# A nanobody against a ribosome hibernation promoting factor

The target, a ribosome hibernation promoting factor from Planctomycetota (possibly one domain of it): MNSPMKINTIARHVELTQTIEEYVMKKAERLPRYFDRIESIEIIIDKSHHDFEIEVISYIEHGDPIVARSESQDMYACIDQCMDRAVRQLSDHKSRLQDRKHNTGS

The starting nanobody: EVQLVESGGGQVETGGSLRLSCQASGSTSNILTVAWFRQRPGKEREFVATILLFGDDTTYGSSVKGRFTISRDNAKSTVYLQMNSLKPEDTAVYYCYATTLGGDSWGQGTQVTVSS

In silico complex, binder last:
Amino acid sequence: MNSPMKINTIARHVELTQTIEEYVMKKAERLPRYFDRIESIEIIIDKSHHDFEIEVISYIEHGDPIVARSESQDMYACIDQCMDRAVRQLSDHKSRLQDRKHNTGS
Amino acid sequence: EVQLVESGGGQVETGGSLRLSCQASGSTSNILTVAWFRQRPGKEREFVATILLFGDDTTYGSSVKGRFTISRDNAKSTVYLQMNSLKPEDTAVYYCYATTLGGDSWGQGTQVTVSS
Repeated sequence: MNSPMKINTIARHVELTQTIEEYVMKKAERLPRYFDRIESIEIIIDKSHHDFEIEVISYIEHGDPIVARSESQDMYACIDQCMDRAVRQLSDHKSRLQDRKHNTGS
Repeated sequence: EVQLVESGGGQVETGGSLRLSCQASGSTSNILTVAWFRQRPGKEREFVATILLFGDDTTYGSSVKGRFTISRDNAKSTVYLQMNSLKPEDTAVYYCYATTLGGDSWGQGTQVTVSS
């Protein structure tokens, strides 16, 4: 059984309920399905006035960090939007690596 | 806004050690994470290590785990990368990367050259 990937959540200016923490973790744990060479995931949640702001930072083995951001007055919508963006970015990254493998033969 | 300056690079023999420093200036209280990356000529940057500044959590890339240690000096706004048991494959420009509330910053890089 493989050890789980390291996923860390940082909350600023807001206290996360256990339910929200579990929701964030459940979403983040699915990210390796879209690209499996993730070294760690860092999730930053902040609140300013009426808006939540979320960053999902995927540190991947090769390449710059993949950073997704979202902003919404609704916490769950903010999480969903940010995770959807992370999924698309990771999927795109996987596609680029598969193209290189076929083209270069390395 | 945060500025990052790397130092400590140089030439070293296989098996040797170097310690890189990343000194942050500007709005340093906004920094949430610091990471090291490296880039060989003609290749993408690759992840080396990261540290959360609001905890002790560190993560290492598989190629450096056990040989490199990331740490910080709270008093000096400085993050270090101790590199031991260096190999020719570690030859690269090493970059410091910091994440803040609303952006990220890269340093200019420091060259590490490991000779056989």

The site lies mainly on the target's beta strands, where Ile10, Ile44, Ile57, Tyr59 and Val67 sit among charged residues, and on its loop from Glu61 to Pro65. The nanobody meets it with its CDR loops and framework.

Every structure and every effect on binding here is computed, with nothing measured. Each mutant is compared with the parent, the best design so far. Numbering runs sequentially along each chain rather than by an antibody scheme, and from here on residues belong to the binder unless marked as the target's.

## Ring and chain packing in CDR3 and CDR2

Problem: What does Tyr97Lys do in CDR3?

Solution: It causes a large predicted loss. Tyr97 packs against target Tyr59 and Pro65, whereas the mutant cannot be placed with confidence. A flexible, charged chain probably substitutes badly for a flat ring between these cyclic side chains.

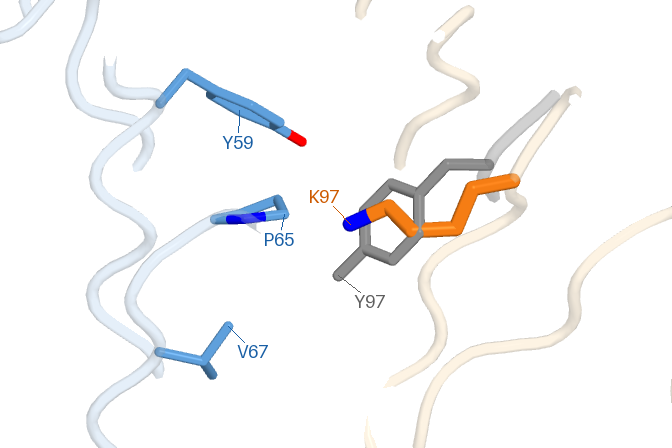
Tyr97Lys beside target Tyr59, Pro65 and Val67, with the old side chain gray, the new one orange and target residues blue. In every panel, a dashed line is a polar contact in that particular model; the text goes by what most predictions agree on, which may be fewer bonds.

Problem: How does Leu52Lys fare in CDR2?

Solution: The mutant is a far poorer predicted binder. Leu52 rests on target Asn8, Ile10 and Glu42, and with lysine no reliable pose emerges. Despite the nearby acid, burying a long, charged chain against the isoleucine may be costly.

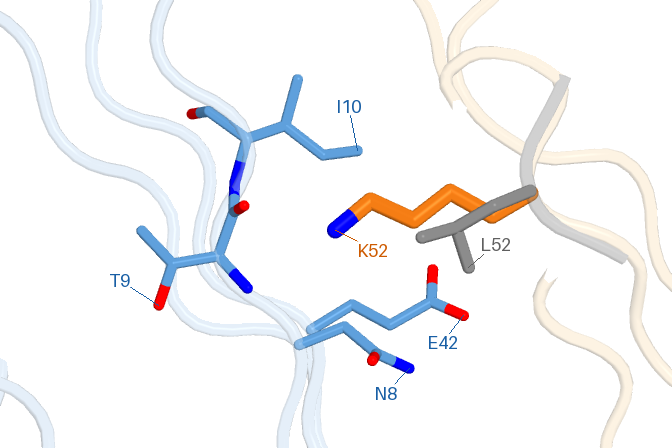
Leu52Lys with target Asn8, Ile10 and Glu42.

Problem: What follows from Leu52Ser + Tyr97Phe?

Solution: Predicted binding is about unchanged, so the parent stays. Phe97 keeps the packing on target Tyr59 and Pro65, while Ser52 only grazes target Ile10 and Glu42. Other contacts rearrange, and the swaps could offset each other. Still, neither the hydroxyl at 97 nor leucine at 52 seems essential.

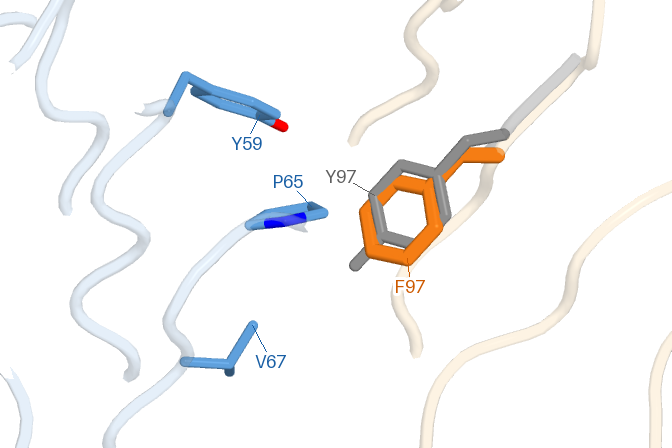
Tyr97Phe with target Tyr59, Pro65 and Val67.

## Around CDR1 and CDR2

Problem: What happens with Leu32Glu + Thr100Gly, in CDR1 and CDR3?

Solution: The modelled interaction gets much weaker, and the pose becomes uncertain. In the parent, Leu32 packs on target Arg12 and Ile44, and Thr100 brushes target Glu55. A charge against the isoleucine or a floppier CDR3 could be responsible; the pair cannot tell us which.

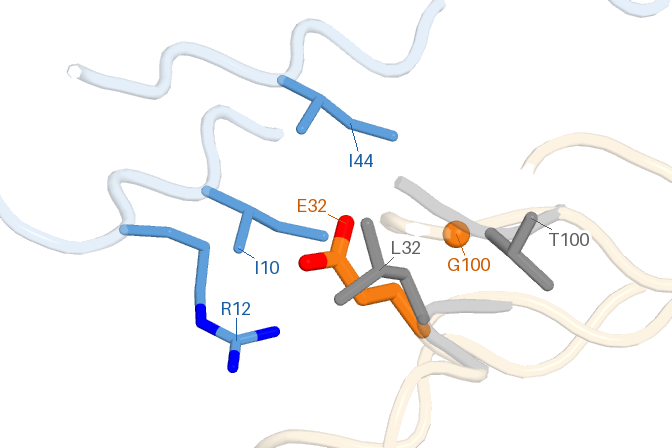
Leu32Glu + Thr100Gly with target Ile10, Arg12 and Ile44.

Problem: How does Asp57Ser in CDR2 compare?

Solution: It gives a predicted gain and becomes the parent. Asp57 scarcely reaches target Asn8, and serine only lightly touches target Lys6 and Asn8. Elsewhere, the Gly102 backbone gains a hydrogen bond to target Glu55, while Glu44 loses its salt bridge to target Arg100. Shedding a negative charge near an acid-rich face may help, but the local contacts explain little.

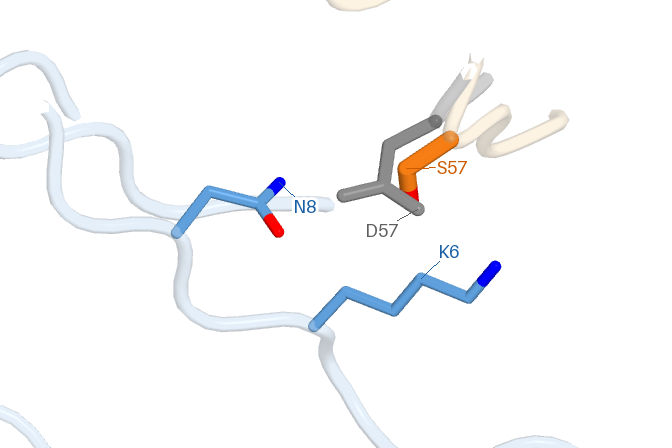
Asp57Ser with target Lys6 and Asn8.

Problem: Does Asn30Asp in CDR1 make a difference?

Solution: Predicted affinity stays about level, and the swap is not kept. Either residue makes only glancing contact with target Arg12, so the new charge finds no salt bridge there.

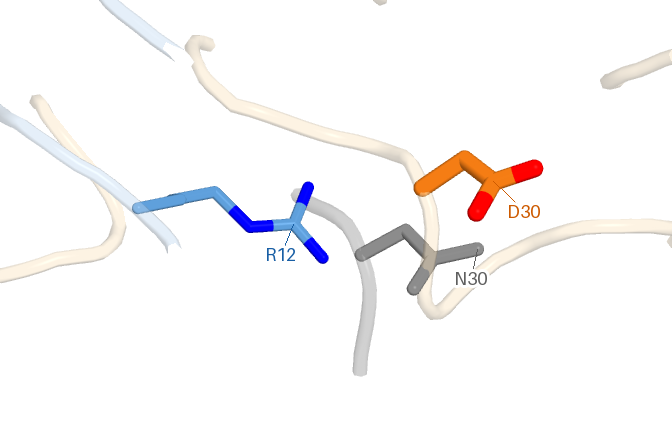
Asn30Asp with target Arg12.

Problem: What is the effect of Gly55Thr in CDR2?

Solution: It is expected to reduce affinity sharply. Gly55 has no steady target contact, yet the mutant lacks a dependable pose. Contacts do not explain this; perhaps the loop needs a backbone shape that glycine allows and branched threonine resists.

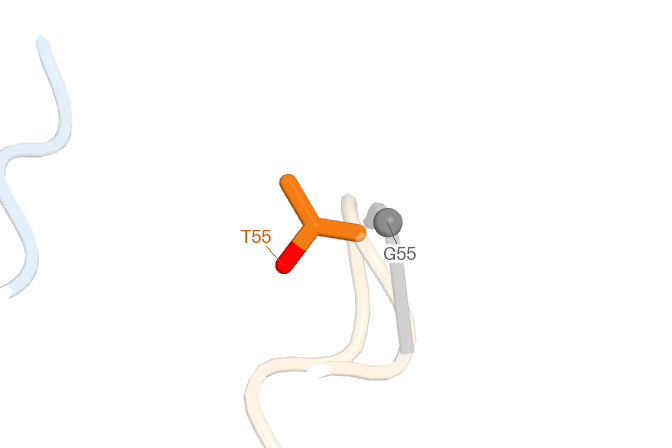
Gly55Thr, with no target residue close enough to be drawn.

Problem: And Ala35Gly, at the end of CDR1?

Solution: The predicted loss is large. The Ala35 methyl packs on target Tyr59, and without it the binder has no trustworthy placement. Glycine may leave a hollow there or loosen the binder's own strand.

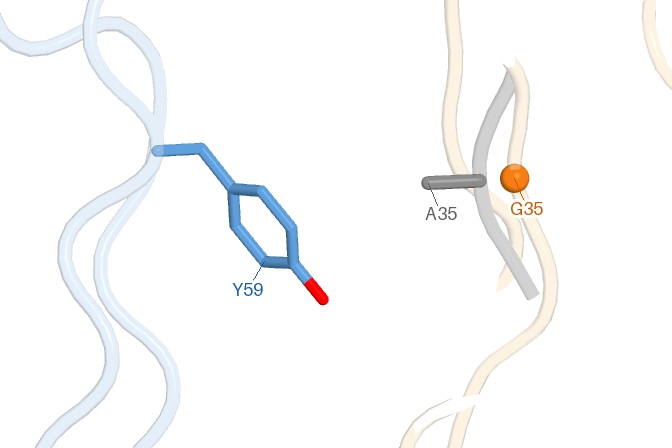
Ala35Gly with target Tyr59.

## CDR3 against the sheet

Problem: What does Tyr97Gly do?

Solution: The modelled interaction becomes far weaker. The ring that lies on target Tyr59 and Pro65 is gone, and no convincing pose remains. Together with the lysine and phenylalanine mutants, this suggests that the position needs an aromatic surface.

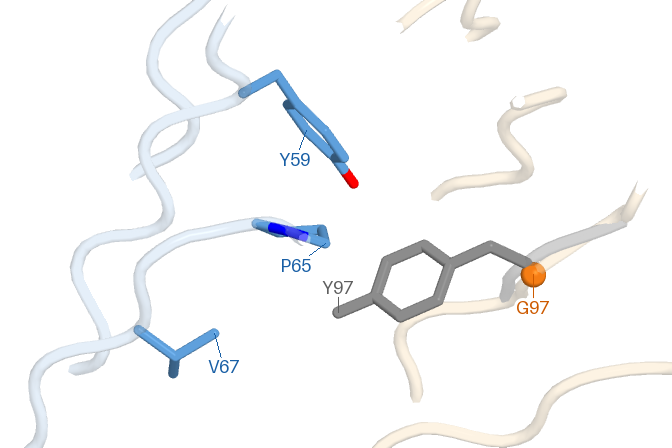
Tyr97Gly with target Tyr59, Pro65 and Val67.

Problem: How does Leu101Gly fare?

Solution: This mutant is a much poorer predicted binder. Leu101 packs on target Ile44 and Asp46, while the glycine version has no settled position. Lost nonpolar contact and extra loop flexibility are both plausible causes.

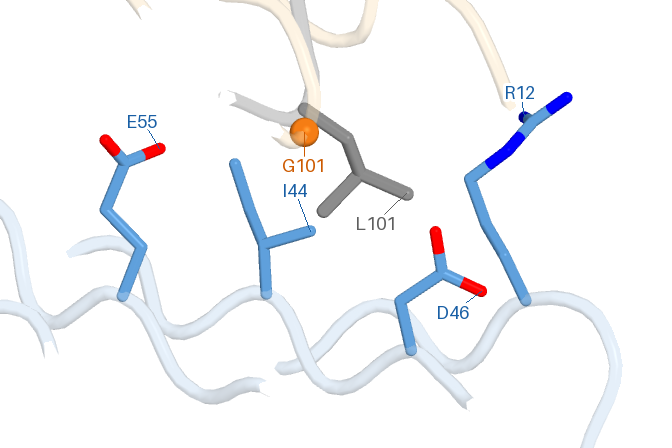
Leu101Gly with target Arg12, Ile44, Asp46 and Glu55.

Problem: What about Leu101Phe?

Solution: It is expected to enhance affinity and is carried forward. The packing shifts from target Ile44 and Asp46 to target Glu53 and Ile54. Thr33 and Thr50 lose their contacts with target Glu42, and Gly102 its bond to target Glu55. A broad ring may cover the sheet better, though with this much rearrangement its exact seat is uncertain.

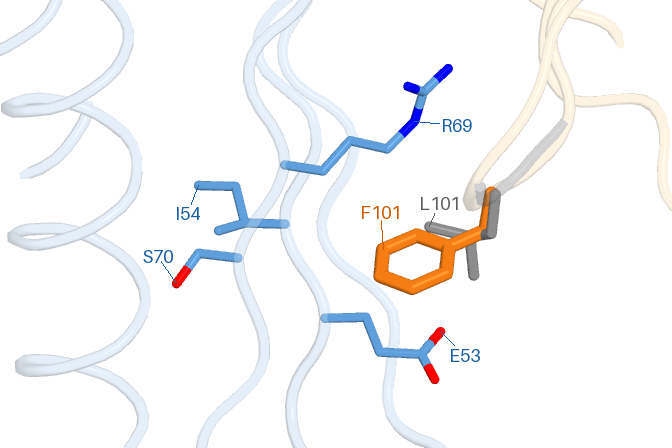
Leu101Phe with target Glu53, Ile54, Arg69 and Ser70.

Problem: What does Tyr97Lys do in this parent?

Solution: Again there is a large predicted loss. Tyr97 here packs on target Pro65, and lysine leaves the complex poorly defined. The need for a ring seems to persist alongside Phe101.

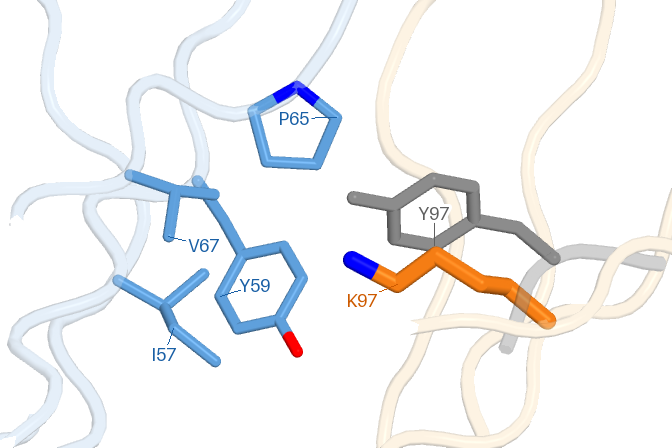
Tyr97Lys with target Ile57, Tyr59, Pro65 and Val67.

Problem: What comes of Leu53Ile + Asp104Arg, in CDR2 and CDR3?

Solution: The pair brings a large predicted gain and becomes the parent. Asp104 hardly touches target Arg69, whereas Arg104 forms a salt bridge with target Glu55 and packs on target Val67. Neither residue at 53 makes steady contact. Thr33 moves its hydrogen bond from target Tyr59 to target Glu42, Leu32 replaces Phe54 on target Ile10, and Ala35 leaves target Tyr59. The charge reversal is the likelier cause, but neither swap is tested alone.

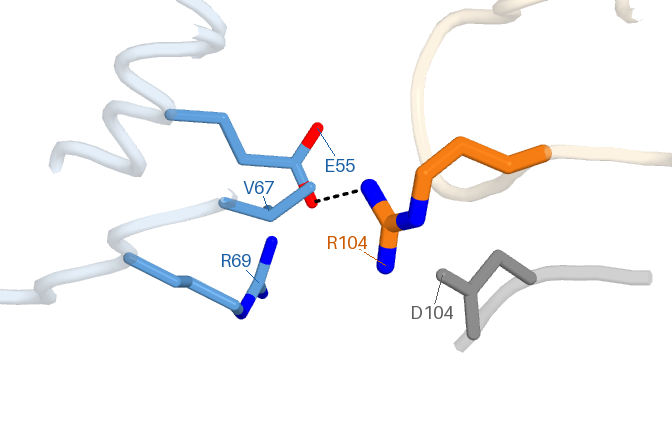
Asp104Arg with target Glu55, Val67 and Arg69.

## The charged and polar residues of the sheet

Problem: How does Leu32Thr compare?

Solution: The modelled interaction holds about steady, and the parent stays. Threonine retains leucine's packing on target Ile10 and Ile44 and adds a hydrogen bond to target Glu42. Thr33 and Thr99 stop packing on that glutamate, which may cancel any benefit.

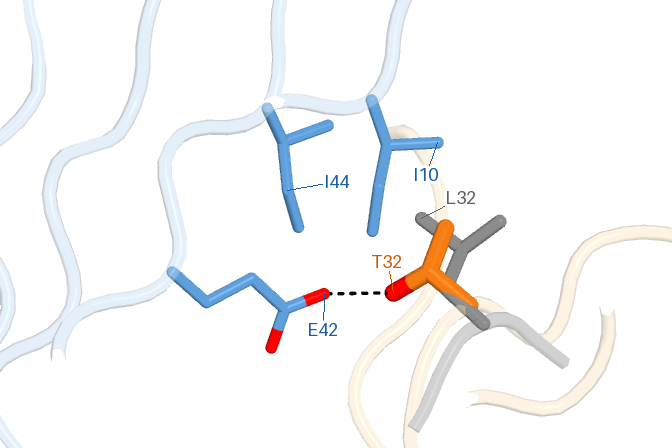
Leu32Thr with target Ile10, Glu42 and Ile44.

Problem: What does Thr58Asn do in CDR2?

Solution: Predicted binding hardly moves, so Thr58 remains. Its backbone hydrogen bond to target Lys6 fades to a light touch with asparagine, suggesting that this peripheral bond contributes little.

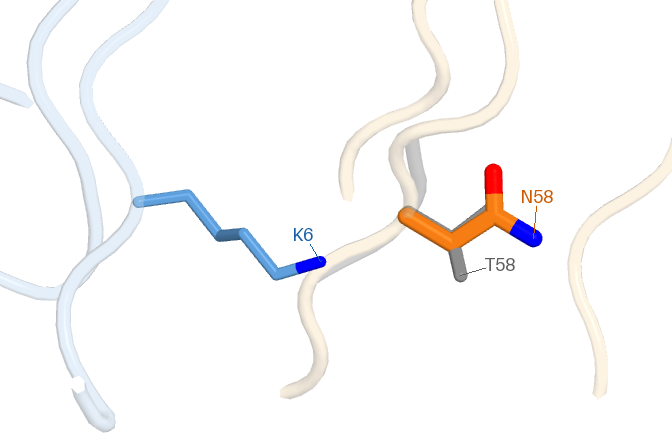
Thr58Asn with target Lys6.

Problem: And its neighbour, Thr59His?

Solution: The mutant is a comparable predicted binder and is set aside. Thr59 packs on target Glu39 and Ser40. Histidine packs on target Lys6 and Glu39, hydrogen bonding to that glutamate's side chain and backbone. Such bonds may merely replace bonds to water.

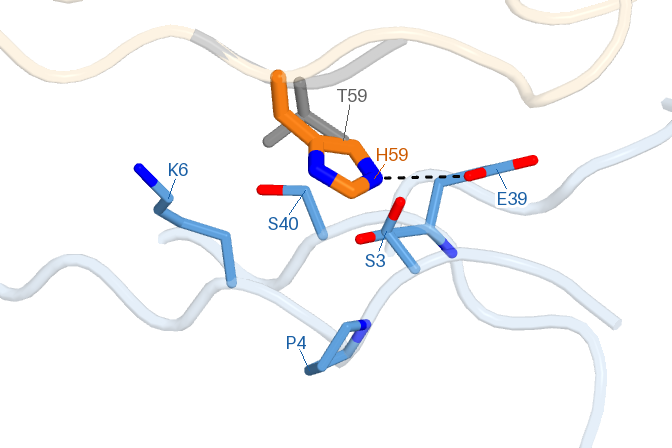
Thr59His with target Lys6, Glu39 and Ser40.

Problem: What results from Thr33Glu + Thr100Asn?

Solution: Affinity is expected to fall steeply, and no clear pose is found. In the parent, Thr33 packs on and hydrogen bonds to target Glu42, while Thr100 skims target Ile44. Repulsion between the glutamates is a reasonable guess, though Asn100 may share the blame.

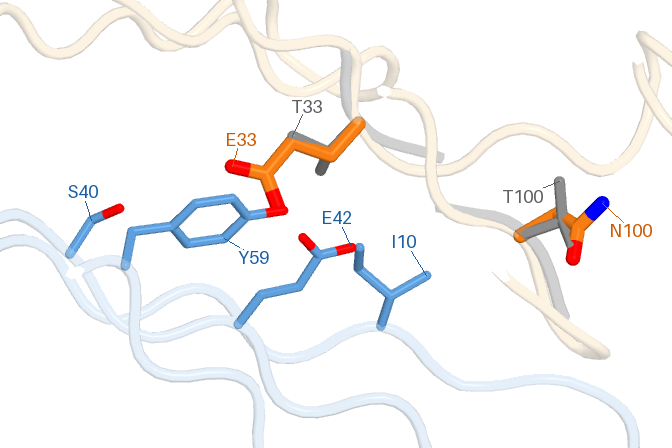
Thr33Glu + Thr100Asn with target Ile10, Ser40, Glu42 and Tyr59.

Problem: How does Thr99Val fare in CDR3?

Solution: There is no clear predicted change, and Thr99 stays. Valine, similar in shape, keeps the packing on target Ile57 but gives up both the hydrogen bond and the packing with target Glu42. The hydroxyl appears dispensable.

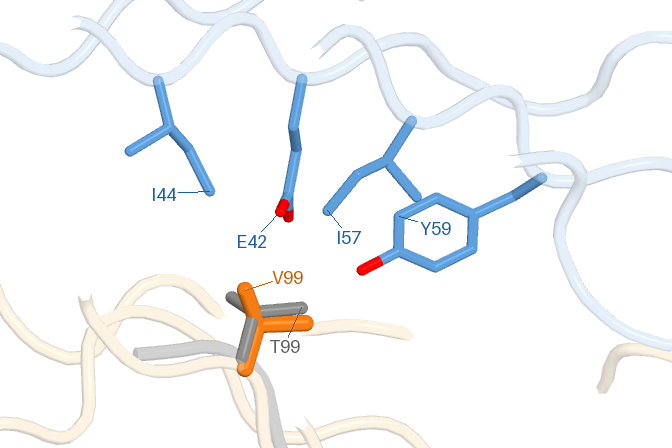
Thr99Val with target Glu42, Ile44, Ile57 and Tyr59.

Problem: What is the effect of Arg104Lys?

Solution: Predicted affinity is much the same, and arginine is retained. Lysine preserves the salt bridge to target Glu55 and the packing on target Val67, and also reaches target Ile57. Either long, positive side chain seems to suit this spot.

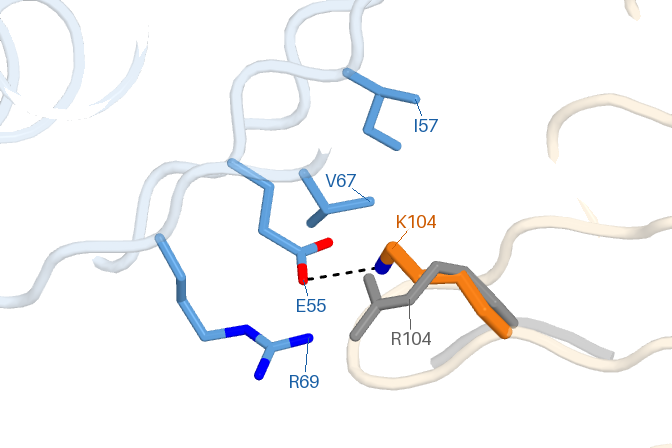
Arg104Lys with target Glu55, Ile57, Val67 and Arg69.

## The whole interface

The best design carries Leu53Ile + Asp57Ser + Leu101Phe + Asp104Arg. It is a far better predicted binder than the start, with a confidently modelled interface.

Its sequence: EVQLVESGGGQVETGGSLRLSCQASGSTSNILTVAWFRQRPGKEREFVATILIFGDSTTYGSSVKGRFTISRDNAKSTVYLQMNSLKPEDTAVYYCYATTFGGRSWGQGTQVTVSS

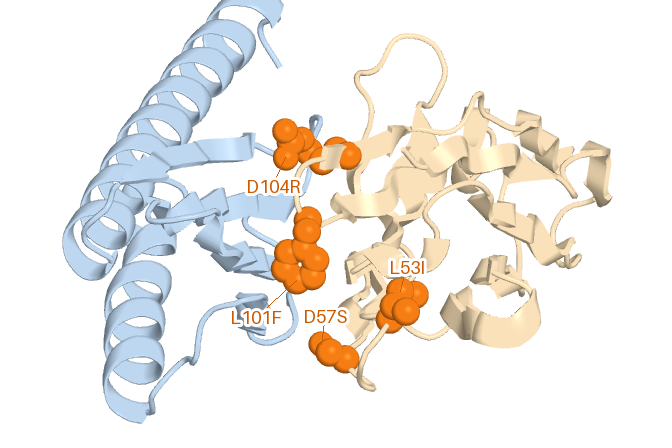
The final complex, with the target pale blue, the binder pale orange and the side chains that differ from the start as orange spheres.

The predictions favor an aromatic ring at 97, against target Tyr59 and Pro65, and a large hydrophobic residue at 101. In the final model, Phe101 lies over target Ile10, Ala11, Arg12, Ile44 and Asp46. They also favor arginine or lysine at 104, facing target Glu55 and Val67, although that gain comes together with Ile53, and serine over aspartate at 57.

Leucine or threonine suits 32, and Thr33 pairs with target Glu42. Framework residues Phe37, Glu44 through Phe47, and Trp106 hold the target's Tyr59 to Pro65 stretch, but no mutant tests them. The swaps at 30, 58, 59 and 99 make little predicted difference, even when they add hydrogen bonds.

The predictions argue against lysine at 52 or 97, glycine at 35, 97 or 101, and threonine in place of Gly55. Glutamate at 32 or 33 is also suspect, though each appears only alongside a swap at 100.